# Design notes: a four-helix minibinder against a DUF1638 domain protein

The target was a DUF1638 domain-containing protein from Bacillota. Everything below, structures and outcomes alike, is computed prediction; nothing was measured.

Target sequence: MKAKVIACYTLADEIQKILPPEIDLELLPYALHREPQKLQFELQQRVDADTQHDTLLFGYGLCSFGVVNLHSERHTLVIPRVHDCISILMGARKIYDVEFAKYPGSIYLSKGWIDQGAEPLAEFKRYSETYGEVNSQWMIDTQYSNYQRVVFIDTGVGNREELTNYSSEVANYIKVDYQEQQGSLRLLEKLIQGDWDEEFVVTPPGRMVMQRNFL

Starting binder (91 residues): MDKEEELAEFFFRVFINAKREVRYEAKEDGLSKEELKEELRKAFMEFFEEFKENIDTEEFLKNFDKNVDKEKFLDEALDIFLDVISEYMSF

Predicted starting complex, target first:
Amino acid sequence: MKAKVIACYTLADEIQKILPPEIDLELLPYALHREPQKLQFELQQRVDADTQHDTLLFGYGLCSFGVVNLHSERHTLVIPRVHDCISILMGARKIYDVEFAKYPGSIYLSKGWIDQGAEPLAEFKRYSETYGEVNSQWMIDTQYSNYQRVVFIDTGVGNREELTNYSSEVANYIKVDYQEQQGSLRLLEKLIQGDWDEEFVVTPPGRMVMQRNFL
Amino acid sequence: MDKEEELAEFFFRVFINAKREVRYEAKEDGLSKEELKEELRKAFMEFFEEFKENIDTEEFLKNFDKNVDKEKFLDEALDIFLDVISEYMSF
């Protein structure tokens, strides 16, 4: 098996911590999660261009259908059977489902989300460059009006004190509760080590990734 | 990300939150699919009026096009907003 991981930058540090040297890695920006057709296009381009591997491992879940219709005549495609990429860092889909049922208005952060600016404080700063601070504050208040908490997912990467201090600052900024939760590399380890059970969608050469595979 | 894409992203995120709310209410009220779509359109047009009331268009004009007046900016923002709704409703 000659494998390559294609993943979102939000998972970069966790993947690099466990990735053996014989497995290649390519990372794509977080912003693609908000453009599912563009995400699908960018992923399919990488599948089509790759001639060096027989197996492509994806650091993505369903991601608003961004992985639907991925296909290759020569690769096995392996994707975690999760709907949201944060489930990967929680270590199981059922853990995310329990958390979402209790707290549907949760903002989850990890080092990777913080690095990618995928949180309200970084968004405010970016919007302010474009729209001015008054408009940007209204936009942020509007985007996050129904959220209850910020949760730092601790996967053991980065400087914990810096990350938890920043995550608490984000929670204070949008005036919600701050919580911390133990994360896990379990799903990423299974992906990389080839332990592909029912927690994965395994698509053989000549077949297509289907939305129903994630039921 | 260019400025139009950022505005489209903002509208999209507001749309997702509003859709969740309207679907919950529609289930309680037993609305048809067509009635649900109409309630969504109504909710979004009401949001766009709120956007117009809360946004300082002078800040936007200096970042979009110095030759665009307030009315033209708001018309372009409405076009972006309607494109987002159309794309999302077709999924």

In the starting model, helix 1 of the binder did most of the work. Its Lys3, Glu6 and Leu7 met target residues Thr130 and Tyr131, Glu9 paired with target Arg34, and Phe10 lay against target Trp138, Met139 and Thr142. Helix 2 added Phe47, Glu50, Phe51 and Asn54, all around target Trp138. Next came a loop at target Asn135, then Glu59 and Phe60 of helix 3 near target Gly132 and Tyr131. Each mutant below is compared with the parent, the best design up to that point.

## 1. Phe51→Leu + Glu59→Arg

Phe51, on helix 2, packed against target Trp138. Glu59, at the start of helix 3, sat against target Gly132. If the parent was edited with this pair, it was predicted to bind far less strongly, so the parent stayed. The model gave no reliable placement for the mutant, so its contacts can't be read. Losing an aromatic partner for Trp138 may have contributed, but the two mutations weren't separated.

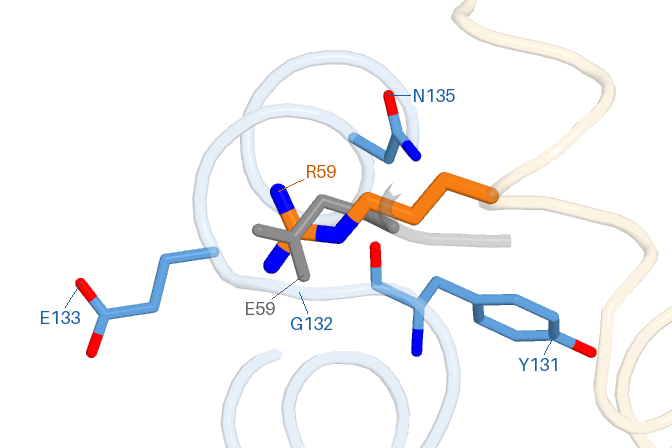
Glu59→Arg near target Tyr131, Gly132, Glu133 and Asn135, with the old side chain in gray, the new one in orange and the target's residues in blue. The close-ups each come from a single predicted structure, whose polar contacts are dashed; only those that persist from model to model count as bonds in the text.

## 2. Phe10→Tyr + Phe12→Trp + Arg13→Gln

All three sit on helix 1. Phe10 packed on target Trp138, Met139 and Thr142, while Phe12 only grazed target Arg34. Arg13 paired with target Glu123 and touched Gln143 and Tyr144, but lay close to the like-charged Arg34. After the three mutations, the binder was predicted to show a gain in affinity over the parent, and it became the new parent. Tyr10 now packed on target Tyr127, Met139 and Gln143 and hydrogen-bonded to the backbone of Met139. Trp12 covered target Arg34 and Pro36, and Gln13 rested on Arg34 and Gln143. Trp12's larger aromatic surface probably helped, though the credit can't be divided.

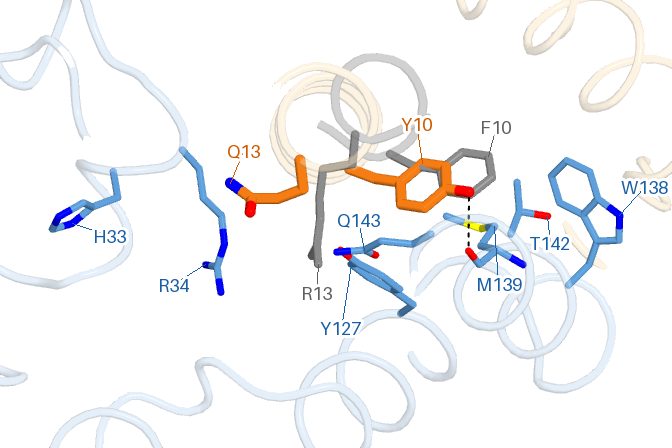
Phe10→Tyr and Arg13→Gln, with target residues including Arg34, Tyr127, Met139 and Gln143.

## 3. Lys3→Arg + Glu50→Leu + Glu59→Phe

Lys3 packed on target Thr130, and its backbone hydrogen-bonded to Tyr131. Glu50 lay against target Trp138, and Glu59 touched Gly132 and hydrogen-bonded to the backbone of Glu133. The sequence containing these mutations was predicted to bind the target more loosely, and the parent was kept. Arg3 still met Thr130 but lost the backbone bond, Leu50 and Phe59 made only marginal contact, and Trp12 came off target Arg34. The likely reason is this general thinning of contacts.

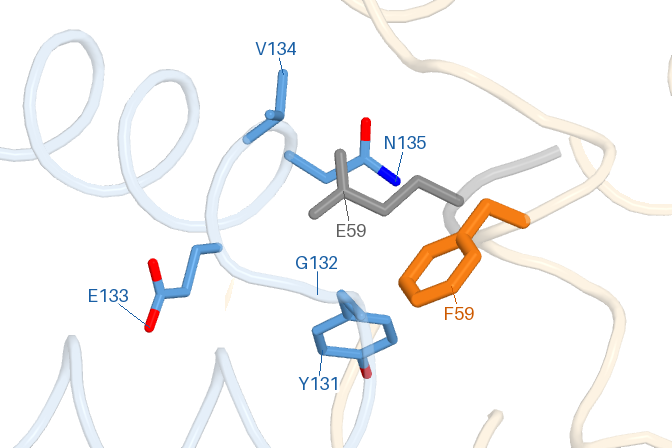
Glu59→Phe beside target Tyr131, Gly132, Glu133, Val134 and Asn135.

## 4. Tyr10→Ile + Phe51→Asn

Tyr10 held target Tyr127, Met139 and Gln143, with its hydrogen bond to the Met139 backbone. Phe51 again faced target Trp138. Binding to the target was examined for this mutant, and the predicted result was a large loss relative to the parent, which carried on. The complex could not be placed with confidence. Both mutations removed an aromatic ring from the interface, which may be why, but neither was tried alone.

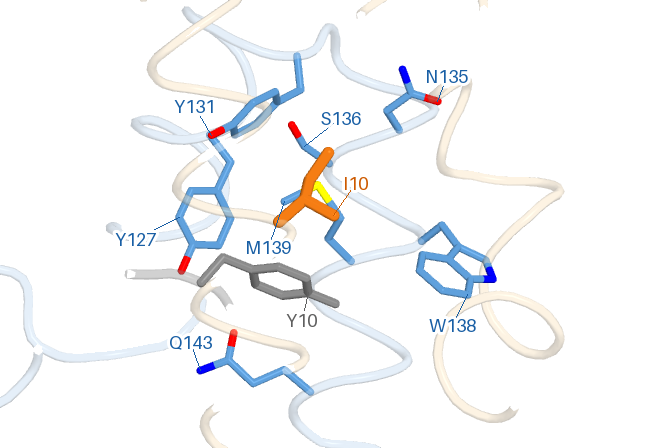
Tyr10→Ile, laid onto the earlier design's pose, near target Tyr127, Trp138, Met139 and Gln143.

## 5. Tyr24→His + Ile80→Asp

Tyr24, late in helix 1, and Ile80, in helix 4, had no steady contact with the target. If the parent was edited at these two positions, it was predicted to bind more strongly, and the mutant became the parent. His24 and Asp80 made no steady contact either. Elsewhere, the binder's Tyr88 now packed on target Ser64 and its Phe91 on Val68. The contacts don't explain how the mutations led to the gain.

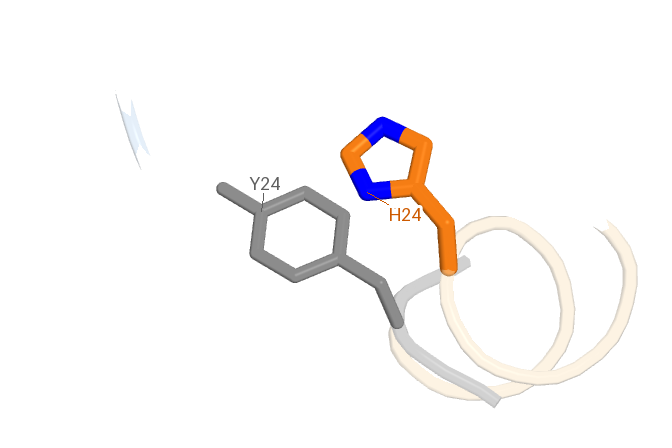
Tyr24→His, with the old binder laid onto the new pose; no target residue is close enough to be drawn.

## 6. Glu5→Ile + Leu7→Phe + Tyr10→Leu

On helix 1, Glu5 sat near the like-charged target Glu35, Leu7 made a backbone hydrogen bond to target Tyr131, and Tyr10 kept its contacts with Tyr127, Met139 and Gln143. After these mutations, the binder was predicted to show a large loss in affinity relative to the parent, which was retained. No trustworthy interface emerged. Leu10 could not replace the tyrosine's polar hydroxyl, a plausible but unisolated cause.

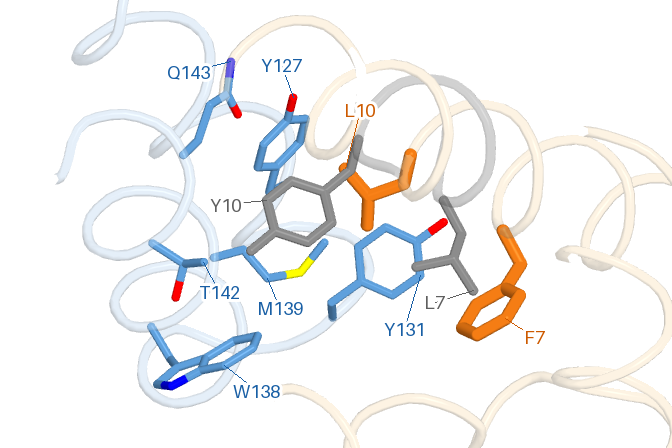
Leu7→Phe and Tyr10→Leu, with target residues including Tyr127, Tyr131, Met139 and Gln143.

## 7. Arg20→Ile

Arg20, further along helix 1, packed on target Phe100, Pro104 and Tyr147, with hydrogen bonds to Tyr147 and the backbone of Pro104. The sequence containing Arg20→Ile was predicted to bind the target with about the same tightness, and the parent stayed. Ile20 packed on target Gly105, Asn146 and Tyr147 instead. This greasy contact may have offset the lost hydrogen bonds.

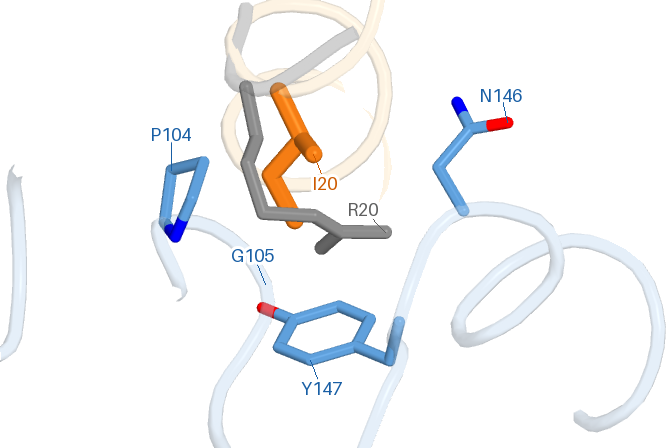
Arg20→Ile near target Pro104, Gly105, Asn146 and Tyr147, with the old binder laid onto the new pose.

## 8. Glu6→Gln + Tyr10→Gln

Glu6 packed on target Tyr127 and Tyr131 and hydrogen-bonded to Thr130. Tyr10, one helical turn on, made its usual contacts with Tyr127, Met139 and Gln143. Binding was examined for the double mutant, and the predicted result was a large loss relative to the parent, which remained in place. The modelled pose was too uncertain to interpret. Glutamine has no aromatic ring to offer at position 10, which may have mattered, though position 6 changed too.

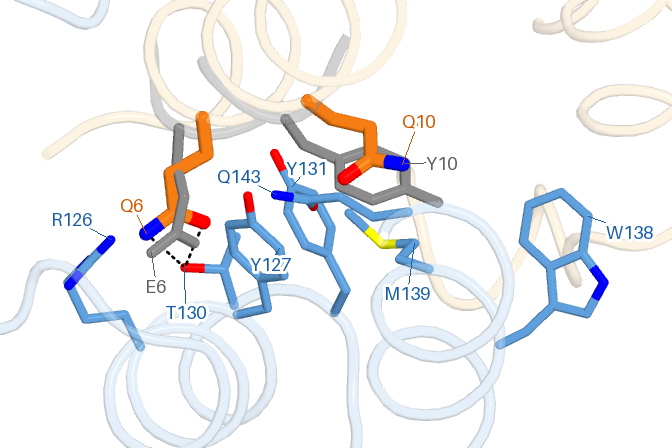
Glu6→Gln and Tyr10→Gln, with target residues including Tyr127, Thr130, Tyr131 and Met139.

## 9. Tyr10→Ile + Gln13→Phe

Tyr10 was as before, and Gln13 packed on target Arg34 and Gln143. If the parent was edited with this pair, it was predicted to bind far less strongly, and it was not replaced. Again the binder had no dependable position. Loss of Tyr10's ring and hydroxyl is one possible reason, but Phe13 may have contributed.

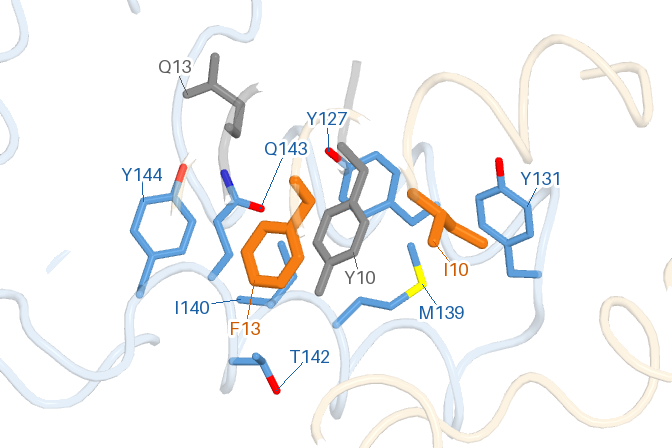
Tyr10→Ile and Gln13→Phe, laid onto the earlier design's pose, with target residues including Tyr127, Met139 and Gln143.

## 10. Arg20→Lys + Glu21→Leu + Phe47→Asp

Arg20 held target Phe100, Pro104 and Tyr147, Glu21 packed on Asn146, and Phe47 on helix 2 packed on Trp138 and Thr142. After these mutations, the binder was predicted to show a loss in affinity relative to the parent, which was kept. Lys20 made only slight contact, Leu21 stayed on Asn146, and Asp47 kept Thr142 but lost Trp138. Swapping an aromatic ring for a small charged group beside Trp138 was probably unfavorable, but the mutations came together.

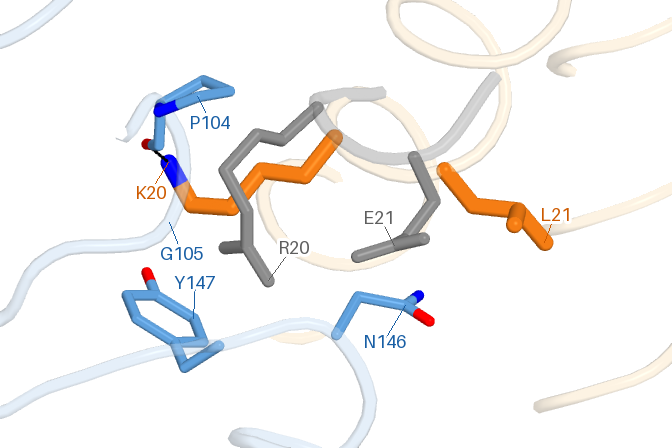
Arg20→Lys and Glu21→Leu near target Pro104, Gly105, Asn146 and Tyr147, with the old binder laid onto the new pose.

## 11. Trp12→Glu

Trp12 packed on target Arg34, Pro36 and Ser64. The sequence containing Trp12→Glu was predicted to bind the target far more loosely, so the parent stood. Glu12 merely brushed target Arg34 and Glu35. With no other mutation present, the loss points to Trp12's broad aromatic surface, which a charge opposite to Arg34's did not replace.

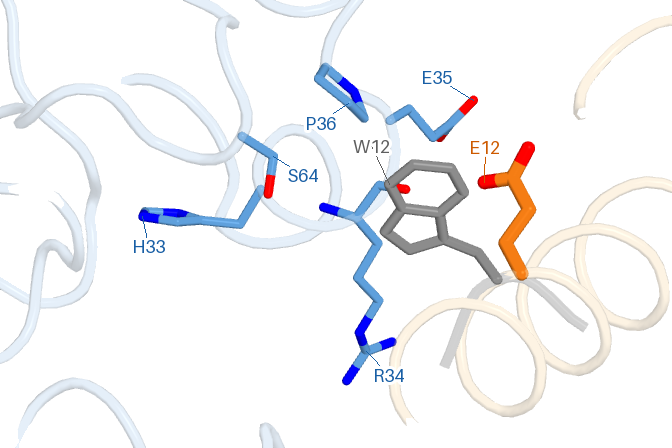
Trp12→Glu among target His33, Arg34, Glu35, Pro36 and Ser64.

## 12. Glu6→Leu

Glu6 packed on target Tyr127 and Tyr131 and hydrogen-bonded to Thr130. Binding was examined for this single mutant, and the predicted result was a gain over the parent, whose place it took. Leu6 gave up the hydrogen bond but packed on Tyr127, Thr130 and Tyr131 together. A greasy side chain probably suits this patch, with its two tyrosines, better than a charged one.

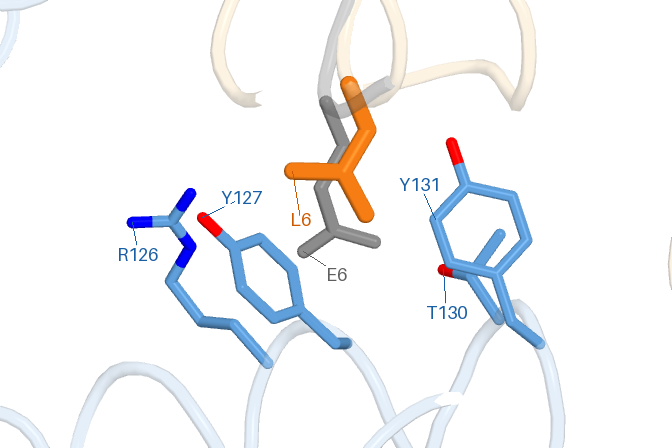
Glu6→Leu facing target Arg126, Tyr127, Thr130 and Tyr131.

## 13. Lys3→Pro + Phe60→Leu

Lys3 packed on target Thr130 and made a backbone hydrogen bond to Tyr131. Phe60, on helix 3, also packed on Tyr131. If the parent was edited with both, it was predicted to bind more strongly, and the double mutant became the parent. Pro3 and Leu60 kept all these contacts, and the binder's Asn63 gained a hydrogen bond to the backbone of Thr130. That bond may have helped, but the contacts don't show which mutation mattered.

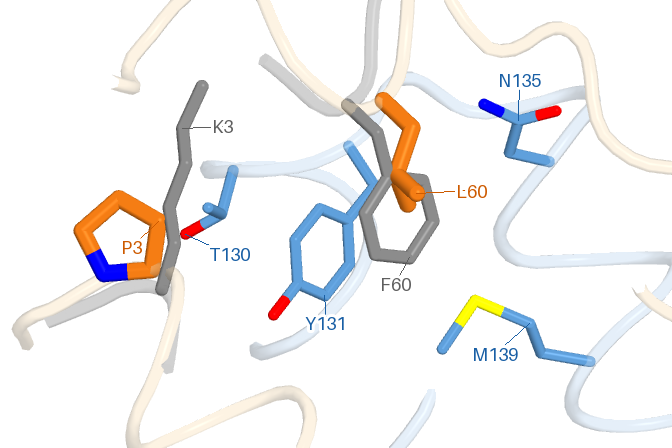
Lys3→Pro and Phe60→Leu near target Thr130, Tyr131, Asn135 and Met139.

## 14. Glu9→Asp + Gln13→Lys

Glu9 packed on target Arg34 and Glu35 and formed a salt bridge with Arg126. Gln13 made only light contact with His33, Arg34 and Gln143. After both mutations, the binder was predicted to show near parity in affinity with the parent, which was retained. The shorter Asp9 kept Arg34 but lost the Arg126 salt bridge, while Lys13 gained one with target Glu123. One ionic contact may have paid for the other.

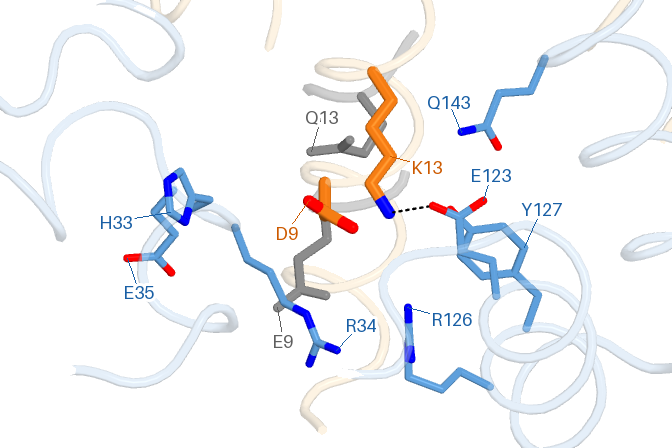
Glu9→Asp and Gln13→Lys, with target residues including Arg34, Glu35, Glu123 and Arg126.

## 15. Ile16→Trp + Glu21→Asp + Phe81→Met

Ile16 barely reached target Phe65, and Glu21 and Phe81 had no steady contact. The sequence containing all three mutations was predicted to bind with roughly unchanged tightness, and the parent stayed. Trp16 packed on target Pro36, Ser64 and Phe65 and hydrogen-bonded to the backbone of Arg34, while Asp21 hydrogen-bonded to Asn146. Met81 touched nothing steadily. The contacts don't explain why these additions brought no gain.

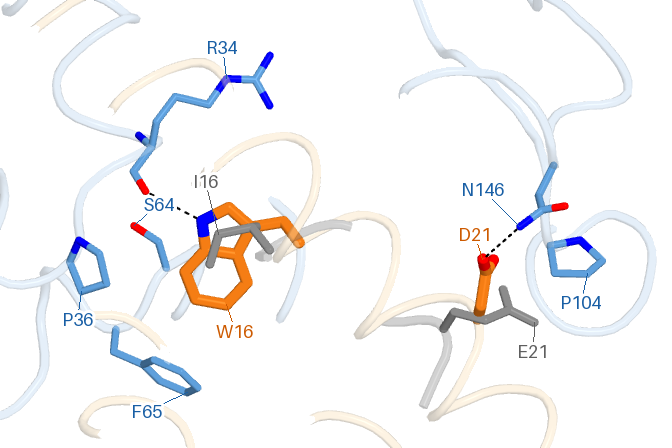
Ile16→Trp and Glu21→Asp, with target residues including Arg34, Pro36, Phe65 and Asn146.

## 16. Trp12→Val + Phe51→His + Asn54→Ile

Trp12 packed on target Arg34, Glu35 and Pro36 and hydrogen-bonded to the backbone of His33. Phe51 and Asn54, on helix 2, both packed on Trp138. Binding was examined for the triple mutant, and the predicted result was a large loss relative to the parent, which was left unchanged. The model could not settle on an interface. Valine is much smaller than tryptophan, a likely factor, though the helix 2 mutations may have added to the loss.

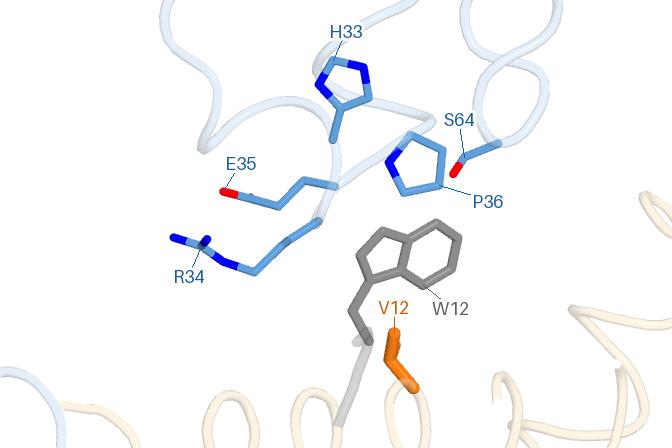
Trp12→Val among target His33, Arg34, Glu35, Pro36 and Ser64.

## Final design

The best design was the mutant from section 13, which also carried the mutations from sections 2, 5 and 12. It was predicted to bind far more strongly than the starting design, with a confidently modelled interface.

Final binder: MDPEELLAEYFWQVFINAKREVRHEAKEDGLSKEELKEELRKAFMEFFEEFKENIDTEELLKNFDKNVDKEKFLDEALDDFLDVISEYMSF

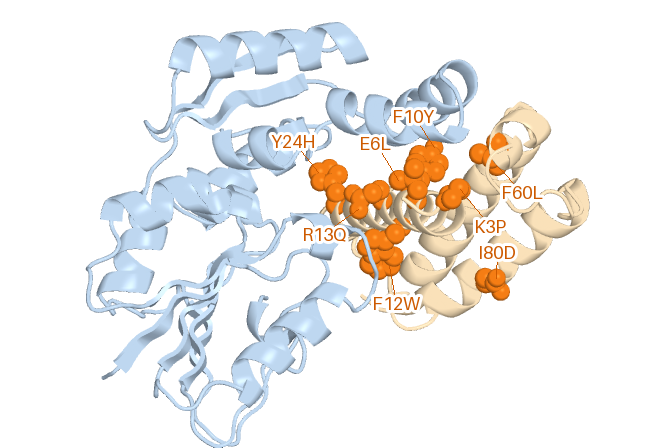
The whole final complex, with the target in pale blue, the binder in pale orange and the side chains that differ from the start as orange spheres.

## What this target wants from a binder

The predictions favored a helix 1 with a greasy residue at position 6, a tyrosine at 10 and a tryptophan at 12. The evidence was clearest at two of these. Glu6→Leu gained on its own against target Tyr127, Thr130 and Tyr131, and Trp12→Glu alone lost heavily at Arg34 and Pro36. Tyr10 was replaced by Ile, Leu or Gln in four mutants, all far worse, but always alongside other mutations, so its importance is likely rather than proven.

On helix 2, the predictions favored keeping Phe47 and Phe51 against target Trp138. Every mutant that changed either one fell behind, though never with that change alone. Glu59 also seemed best left in place, with the same caveat.

Some positions were more forgiving. Arg20→Ile was neutral, as was Glu9→Asp paired with Gln13→Lys. Pro3 and Leu60 were accepted together. Extra contact was no guarantee either: Trp16 reached several target residues without a predicted gain. What to avoid, above all, is trading the large aromatic side chains at the center of the interface for small, charged or purely aliphatic ones.